Student: The surface this nanobody covers is a mostly helical patch on a Liolophura japonica protein, annotated as universal stress protein in QAH/OAS sulfhydrylase 3'region-like.

The target sequence is: MAGQPTSGRTILVAIDGSQNSDNAFTWVLGNIFREGDNVVCVHSAEYKISSGFSDAVAISNMMKEEQERVGNLIAKYAQALKQNGVKGKSIKMEGMKAGEAIVQAAKDESAQIIVTGTRGLGTIRRTIIGSVSDYVVHHATCPVIIYRE

The starting nanobody is: QVQLVESGGGVVQTGDSLMLSCTVSGHLPINHAIGWFRQTPRKQREFVAAIQRVLGSTIYGNSVKGRFTVSRDNAKNMVYLRMNSLKPEDTAVYFCAVERRYRNGPMSPENVDYWGQGTQVTVSS

Backbone model:
């Protein structure tokens, strides 16, 4: 009888501030994105404190710096969506491991596509899939794109 | 279909600053980048700077890093190159350039899809 009042897909993009995740986001908007799609950028924030720190001031400063870095990252992507006329949002997930956070966000947002990078541990080997991407591939219930340069 | 019009070139003295503008019209994919090249006679075009559309990230050639700044104004569809501390070796024709589907890193001339006509910058002693 009636068509859908809205019909875009939801594409979830994992972001971490690295060049690889920036490139993945840019690639999604140029190659996957269609007019009407909803793009949700997700960052999993982990505020881990090194076991070598015992100074309360040093710990407090580290947490403030990390909170600022994460806030800037979220704002950067939210601004990019707005400036490019792309419907969506940029969100932070806390309190779980990165792979779990991405899969949970995909469920929460009813994502139809998950895009994640091959974020390495500083290695340049082309065949390494990070533990986060590996978790997402094994636990996601929708297609997963692993972006690799 | 895409047009690039440079402006702001001219003759300046060593140590001066100059700002070039590039007006961009036409349809471009969201993941494009706009950049600047320069060319002296008998040389290949040298990459100067680029700015990508989506995230606004910038990249500079080694010879201009720290002296030149690329920026953009999406509302006016303009890209700027501010050139500070100009040297005689910066004398060249400066070209605005577009890479429709931007790759990571400095632009290569062979990957440029559209070129402007160029604007002359001359830095005298």
């Amino acid at each position: 009888m009636a068509g859908q009042p809205t019909s875009g897909r939801t594409i979830l993009v994992a972001i971490d501030g690295s060049q690889n995740s920036d490139n993945a986001f840019t690639w999604v908007l140029g190659n996957i994105f269609r007019e009407g799609d909803n793009v949700v950028c997700v960052h999993s924030a982990e505020y881990k404190i090194s076991s070598g720190f015992s100074d309360a001031v040093a710990i407090s400063n580290m947490m403030k710096e990390e909170q600022e870095r994460v806030g800037n990252l979220i704002a950067k992507y939210a601004q990019a969506l707005k400036q490019n006329g792309v419907k969506g949002k940029s969100i932070k997930m806390e309190g779980m491991k990165a792979g779990e956070a991405i899969v949970q966000a995909a469920k929460d947002e009813s994502a139809q596509i998950i895009v994640t990078g091959t974020r390495g541990l500083g290695t340049i080997r082309r065949t390494i899939i990070g533990s986060v991407s590996d978790y997402v591939v094994h636990h996601a219930t929708c297609p997963v794109i692993i972006y690799r340069e | 279909q895409v047009q690039l019009v440079e402006s702001g070139g001219g003759v300046v003295q060593t140590g001066d600053s100059l700002m070039l503008s590039c007006t961009v019209s036409g349809h471009l994919p969201i993941n494009h980048a706009i950049g600047w090249f320069r060319q002296t006679p008998r040389k290949q075009r040298e990459f100067v700077a680029a700015i990508q559309r989506v995230l606004g990230s910038t990249i500079y050639g080694n010879s201009v890093k720290g002296r030149f700044t690329v920026s953009r104004d999406n509302a006016k569809n303009m890209v700027y190159l501010r050139m500070n501390s100009l040297k005689p070796e910066d004398t060249a024709v400066y070209f605005c350039a577009v890479e429709r589907r931007y790759r990571n890193g400095p632009m290569s001339p062979e990957n440029v899809d559209y070129w402007g006509q160029g604007t002359q910058v001359t830095v005298s002693s």

How do they meet?

Tutor: All structures and outcomes here are computational predictions, not measurements. With each chain numbered sequentially, the binder's CDR1 sets I30 against target L29 and N84, and N31 against target T26 and G30. In CDR2, V54 covers target F25, T26 and L29, while L55 meets target D22, F25, K76 and Y77. Binder Q52 and R53 hydrogen-bond to target T26 and N84, respectively. From CDR3, R101 and N104 reach target G30 and N23. Each trial modifies the template, the best design so far.

Student: What does N31Y do in trial 1?

Tutor: It ranks far worse. Asparagine rests on target T26 and G30, whereas the tyrosine variant cannot be placed reliably. The larger ring may fit poorly in this template.

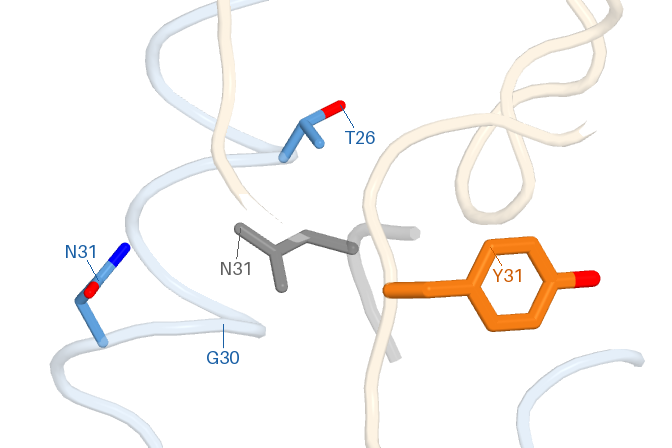
N31Y is overlaid on the earlier pose near target T26, G30 and N31, with the old side chain gray, the new orange and the target blue. These views use one predicted model apiece and draw its polar contacts as dashes; the discussion ignores those that don't recur across predictions.

Student: And trial 2, N31T/V54T/L55F?

Tutor: Predicted affinity falls, and the binding position becomes uncertain. Threonine at 54 brings a hydroxyl to the nonpolar target F25 and L29, and phenylalanine may crowd leucine's site, but no single substitution can be blamed.

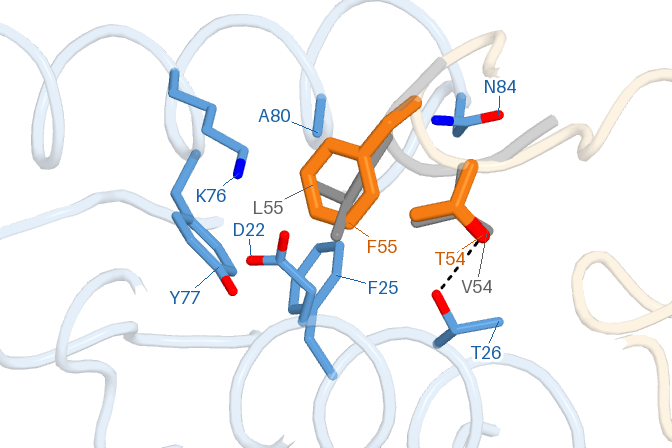
V54T and L55F are shown with target D22, F25, T26 and Y77.

Student: What about R53H/V54I/Y102Q in trial 3?

Tutor: It ranks better and becomes the template. Histidine keeps the hydrogen bond to target N84, and isoleucine keeps valine's contacts with an extra carbon. Binder Q102 touches and hydrogen-bonds to target T26, where tyrosine has no lasting contact. Binder L55 also gains target T26, while Q52 loses its bond there. Fuller packing and the new bond may both contribute.

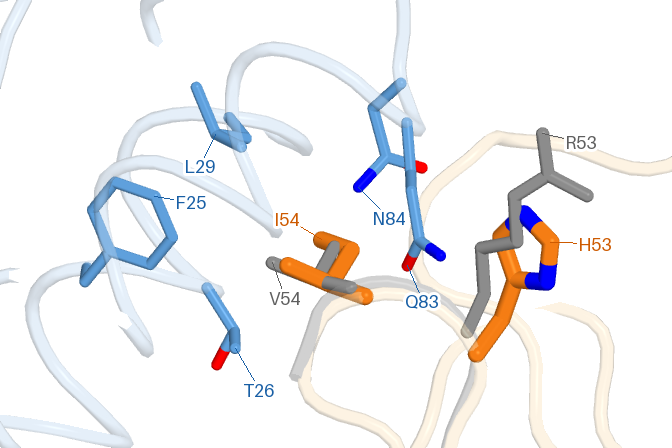
R53H and V54I appear beside target F25, T26, L29 and N84.

Student: Trial 4 makes L55I/R101Q/N104G. What follows?

Tutor: The modelled interface deteriorates sharply, leaving no dependable arrangement. Glycine cannot supply the amide of binder N104, which in this template bonds to target N23 and E149. Isoleucine branches nearer the backbone than leucine and may sit badly against target F25 and Y77. Binder R101 has only glancing contacts to lose.

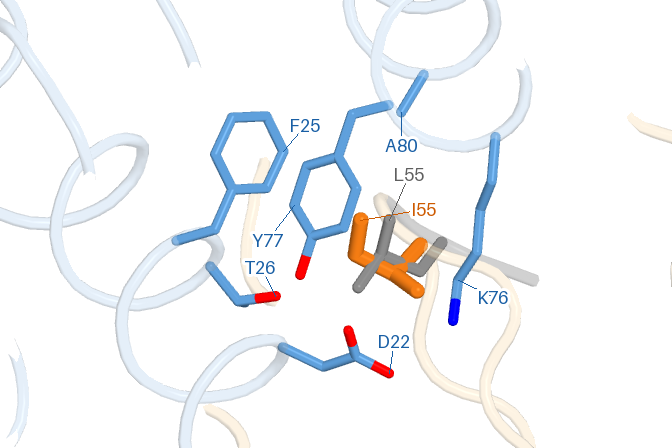
L55I is drawn among target D22, F25, K76 and Y77.

Student: How does H53Y fare in trial 5?

Tutor: Predicted affinity falls steeply, with no clear docking. Both arginine and histidine can bond to target N84, so perhaps tyrosine's long, rigid ring holds its polar group in an unsuitable place.

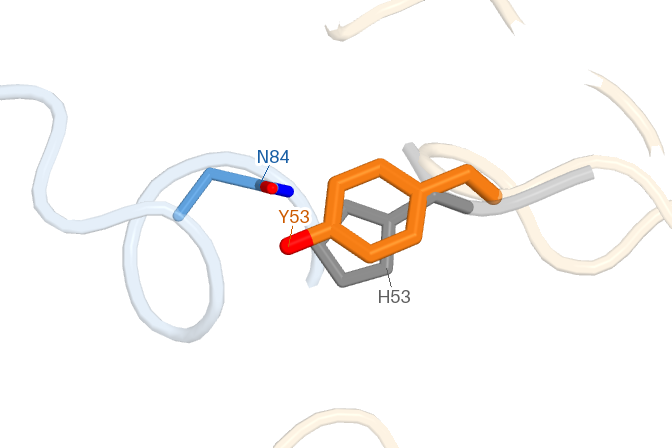
H53Y is shown beside target N84.

Student: And N31L/L55Y in trial 6?

Tutor: It ranks far worse, and its placement is unresolved. Leucine removes a polar amide beside target G30, while tyrosine may be too bulky between target F25 and Y77. Either could be responsible.

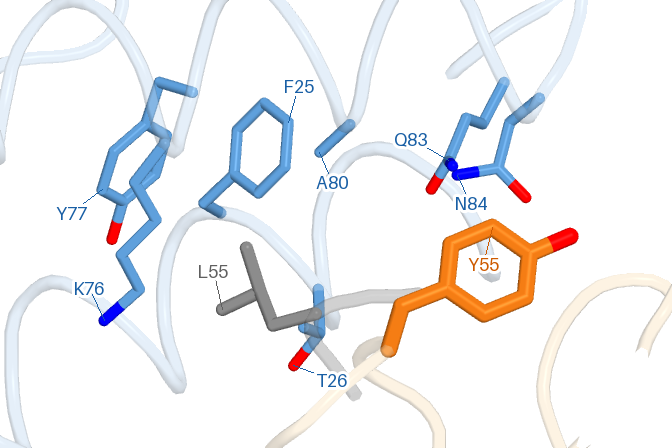
L55Y is overlaid on the earlier pose near target F25, K76, Y77 and A80.

Student: What happens with I30V/H53R/N104Y in trial 7?

Tutor: It is predicted to impair binding severely, and no trustworthy complex emerges. Valine shortens the side chain lying on target L29 and N84, and tyrosine replaces the amide bonded to target N23 and E149. Arginine bonds to target N84 in the starting design, so it seems a less likely cause.

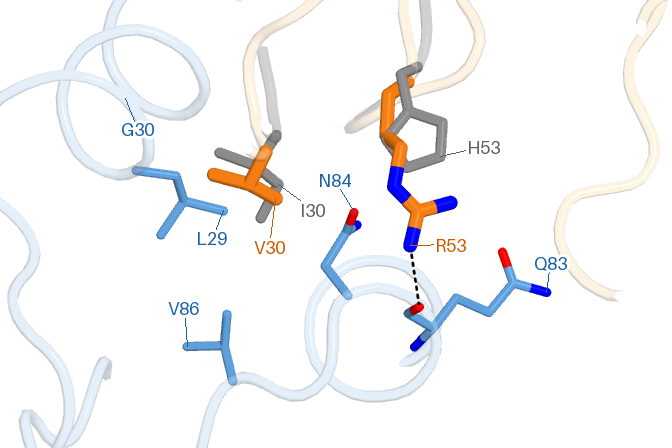
I30V and H53R appear with target L29, Q83, N84 and V86.

Student: Trial 8 is I30F/I54A/L55W. How does it rank?

Tutor: Far worse, without a settled binding position. The original side chains cover the patch around target F25 and L29. Alanine probably leaves a gap while the rings crowd their sites, suggesting that nonpolar residues also need a matching shape.

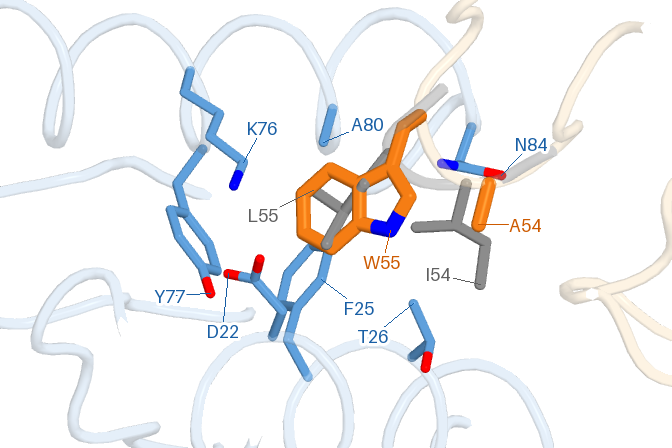
I54A and L55W are shown against target F25, T26, K76 and Y77.

Student: What about trial 9, I30N/R101S?

Tutor: The modelled interface deteriorates greatly, and the new contacts cannot be read. Binder R101 only grazes target G30 and N31, so putting polar asparagine against target L29 is the likelier cost.

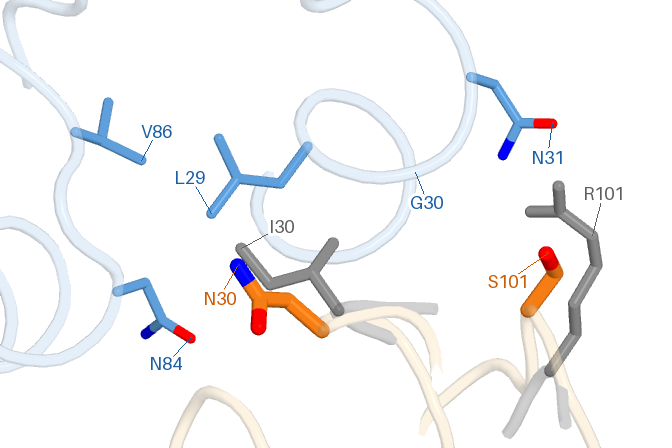
I30N and R101S are drawn with target L29, G30, N31 and N84.

Student: And I30V/I54V in trial 10?

Tutor: Predicted affinity falls. Each side chain loses a carbon. Binder V30 keeps target L29 but loses N84, while V54 retains its partners. Binder L55 also loses target T26, which binder N31 picks up. The smaller pair probably fills the surface less well.

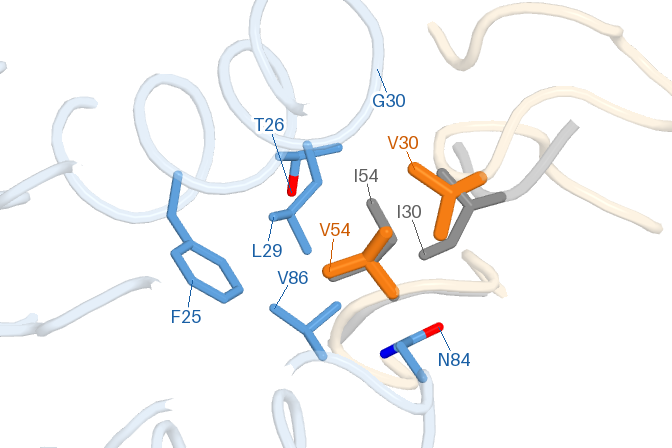
I30V and I54V appear near target F25, T26, L29 and N84.

Student: What does N111D do in trial 11?

Tutor: It ranks about the same, so the template stays. Neither the amide nor the acid makes a lasting contact with the target.

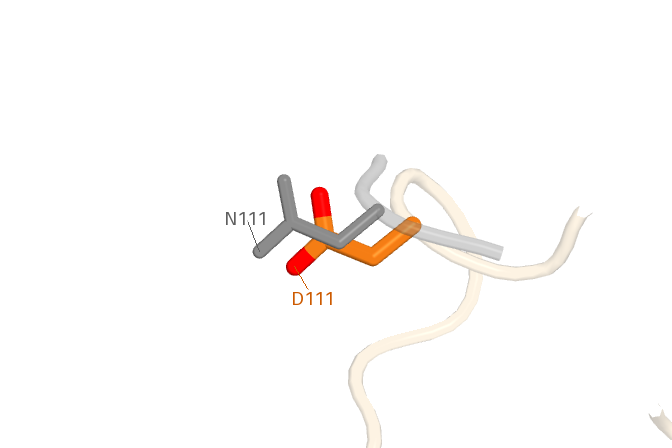
N111D is shown with no target residue close enough to draw.

Student: How does trial 12, N31Y/Q52E, turn out?

Tutor: The modelled interface improves, and both substitutions carry forward. Where asparagine meets only target G30, tyrosine's broad ring spans T26, W27 and G30. Binder E52 just brushes target T26, which glutamine no longer holds. Binder N104 shifts its bonding to target T26 and the N23 backbone, while I54 loses its backbone bond to target N84. Since N31Y alone ranks far worse in trial 1, its effect seems to depend on E52, the trial 3 substitutions, or both.

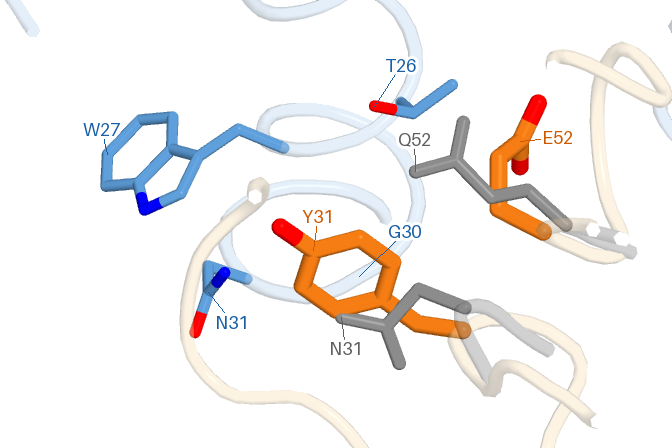
N31Y and Q52E are shown with target T26, W27, G30 and N31.

Student: And N104S in trial 13?

Tutor: Predicted affinity is essentially unchanged, and the template keeps asparagine. The shorter serine gives up hydrogen bonds to target N23, T26 and Y147, so those bonds apparently add little overall.

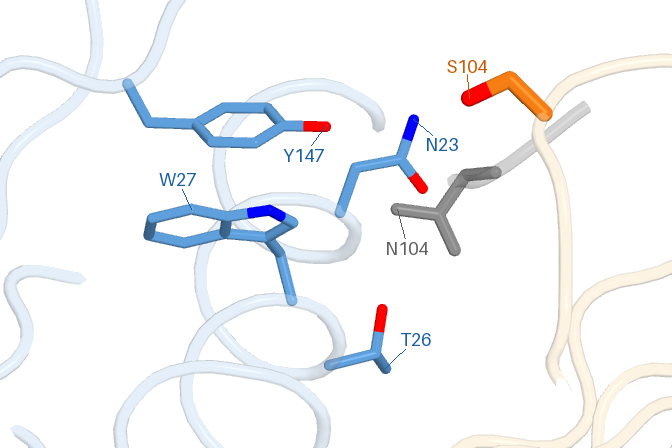
N104S appears beside target N23, T26, W27 and Y147.

Student: What comes of I30V/N104T in trial 14?

Tutor: It ranks far worse. Valine only skims target L29, F33, N84 and V86, where isoleucine sits firmly on L29 and N84. Threonine loses asparagine's contacts, though binder Q102 gains a bond to target T26. Serine's similar loss is tolerated, which points toward I30V, but threonine's branching could also matter.

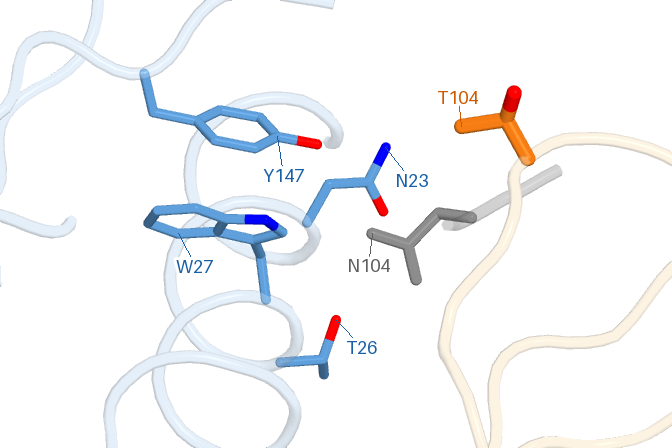
N104T is drawn near target N23, T26, W27 and Y147.

Student: What about L55G in trial 15?

Tutor: It is predicted to impair binding greatly, with no reliable placement. Glycine removes the side chain touching target D22, F25, T26, K76 and Y77 and may loosen the loop. That suggests leucine is an anchor.

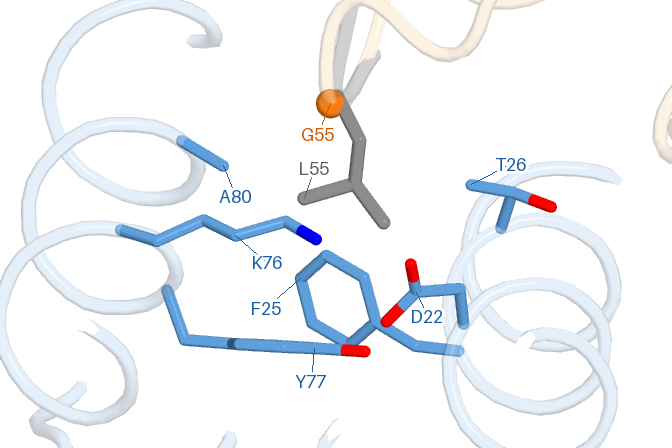
L55G is overlaid on the earlier pose among target D22, F25, K76 and Y77.

Student: Trial 16 applies N111D to the current template. What happens?

Tutor: Predicted affinity rises, and the substitution is kept. Position 111 still has no stable target contact. Elsewhere, binder Q102 gains bonds to target T26 and the N23 backbone, binder N104 loses that backbone bond, and binder Y31 loses target W27 and G30. CDR3 may settle differently, but the contacts do not explain why this outcome differs from trial 11.

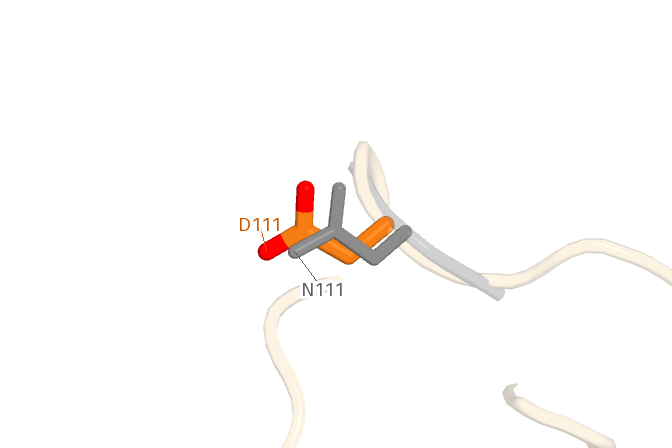
N111D is shown without any target residue in drawing range.

Student: Which design is best overall?

Tutor: The one carrying N31Y/Q52E/R53H/V54I/Y102Q/N111D, which ranks far better than the start and has a confidently modelled interface.

Its sequence is: QVQLVESGGGVVQTGDSLMLSCTVSGHLPIYHAIGWFRQTPRKQREFVAAIEHILGSTIYGNSVKGRFTVSRDNAKNMVYLRMNSLKPEDTAVYFCAVERRQRNGPMSPEDVDYWGQGTQVTVSS

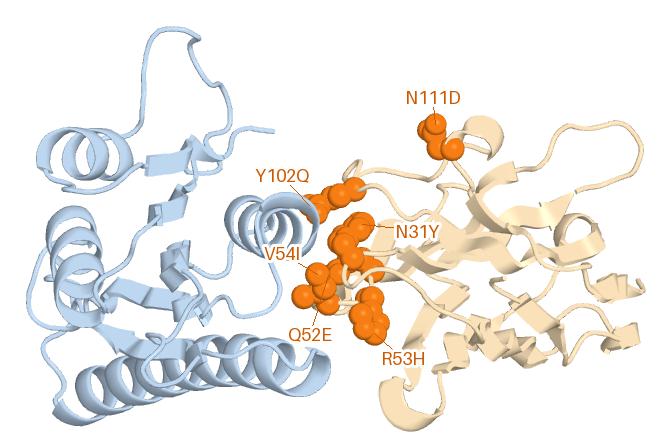
The final complex shows the target pale blue, the binder pale orange and the substituted side chains as orange spheres.

Student: So what does this target want from a binder?

Tutor: The predictions favor closely fitted aliphatic side chains: binder I30 on target L29 and N84, I54 on target F25, T26 and L29, and L55 between the helices bearing target F25 and Y77. Around them, they favor hydrogen-bonding partners, with binder H53 reaching target N84 and Q102 reaching target T26 and nearby backbone. Binder Y31, paired with E52, and D111 are favored only in context, while position 104 tolerates serine. They disfavor glycine at 55 and tyrosine at 53, as well as combinations that shrink 30 or 54, make them polar, or put aromatic rings at 30 or 55.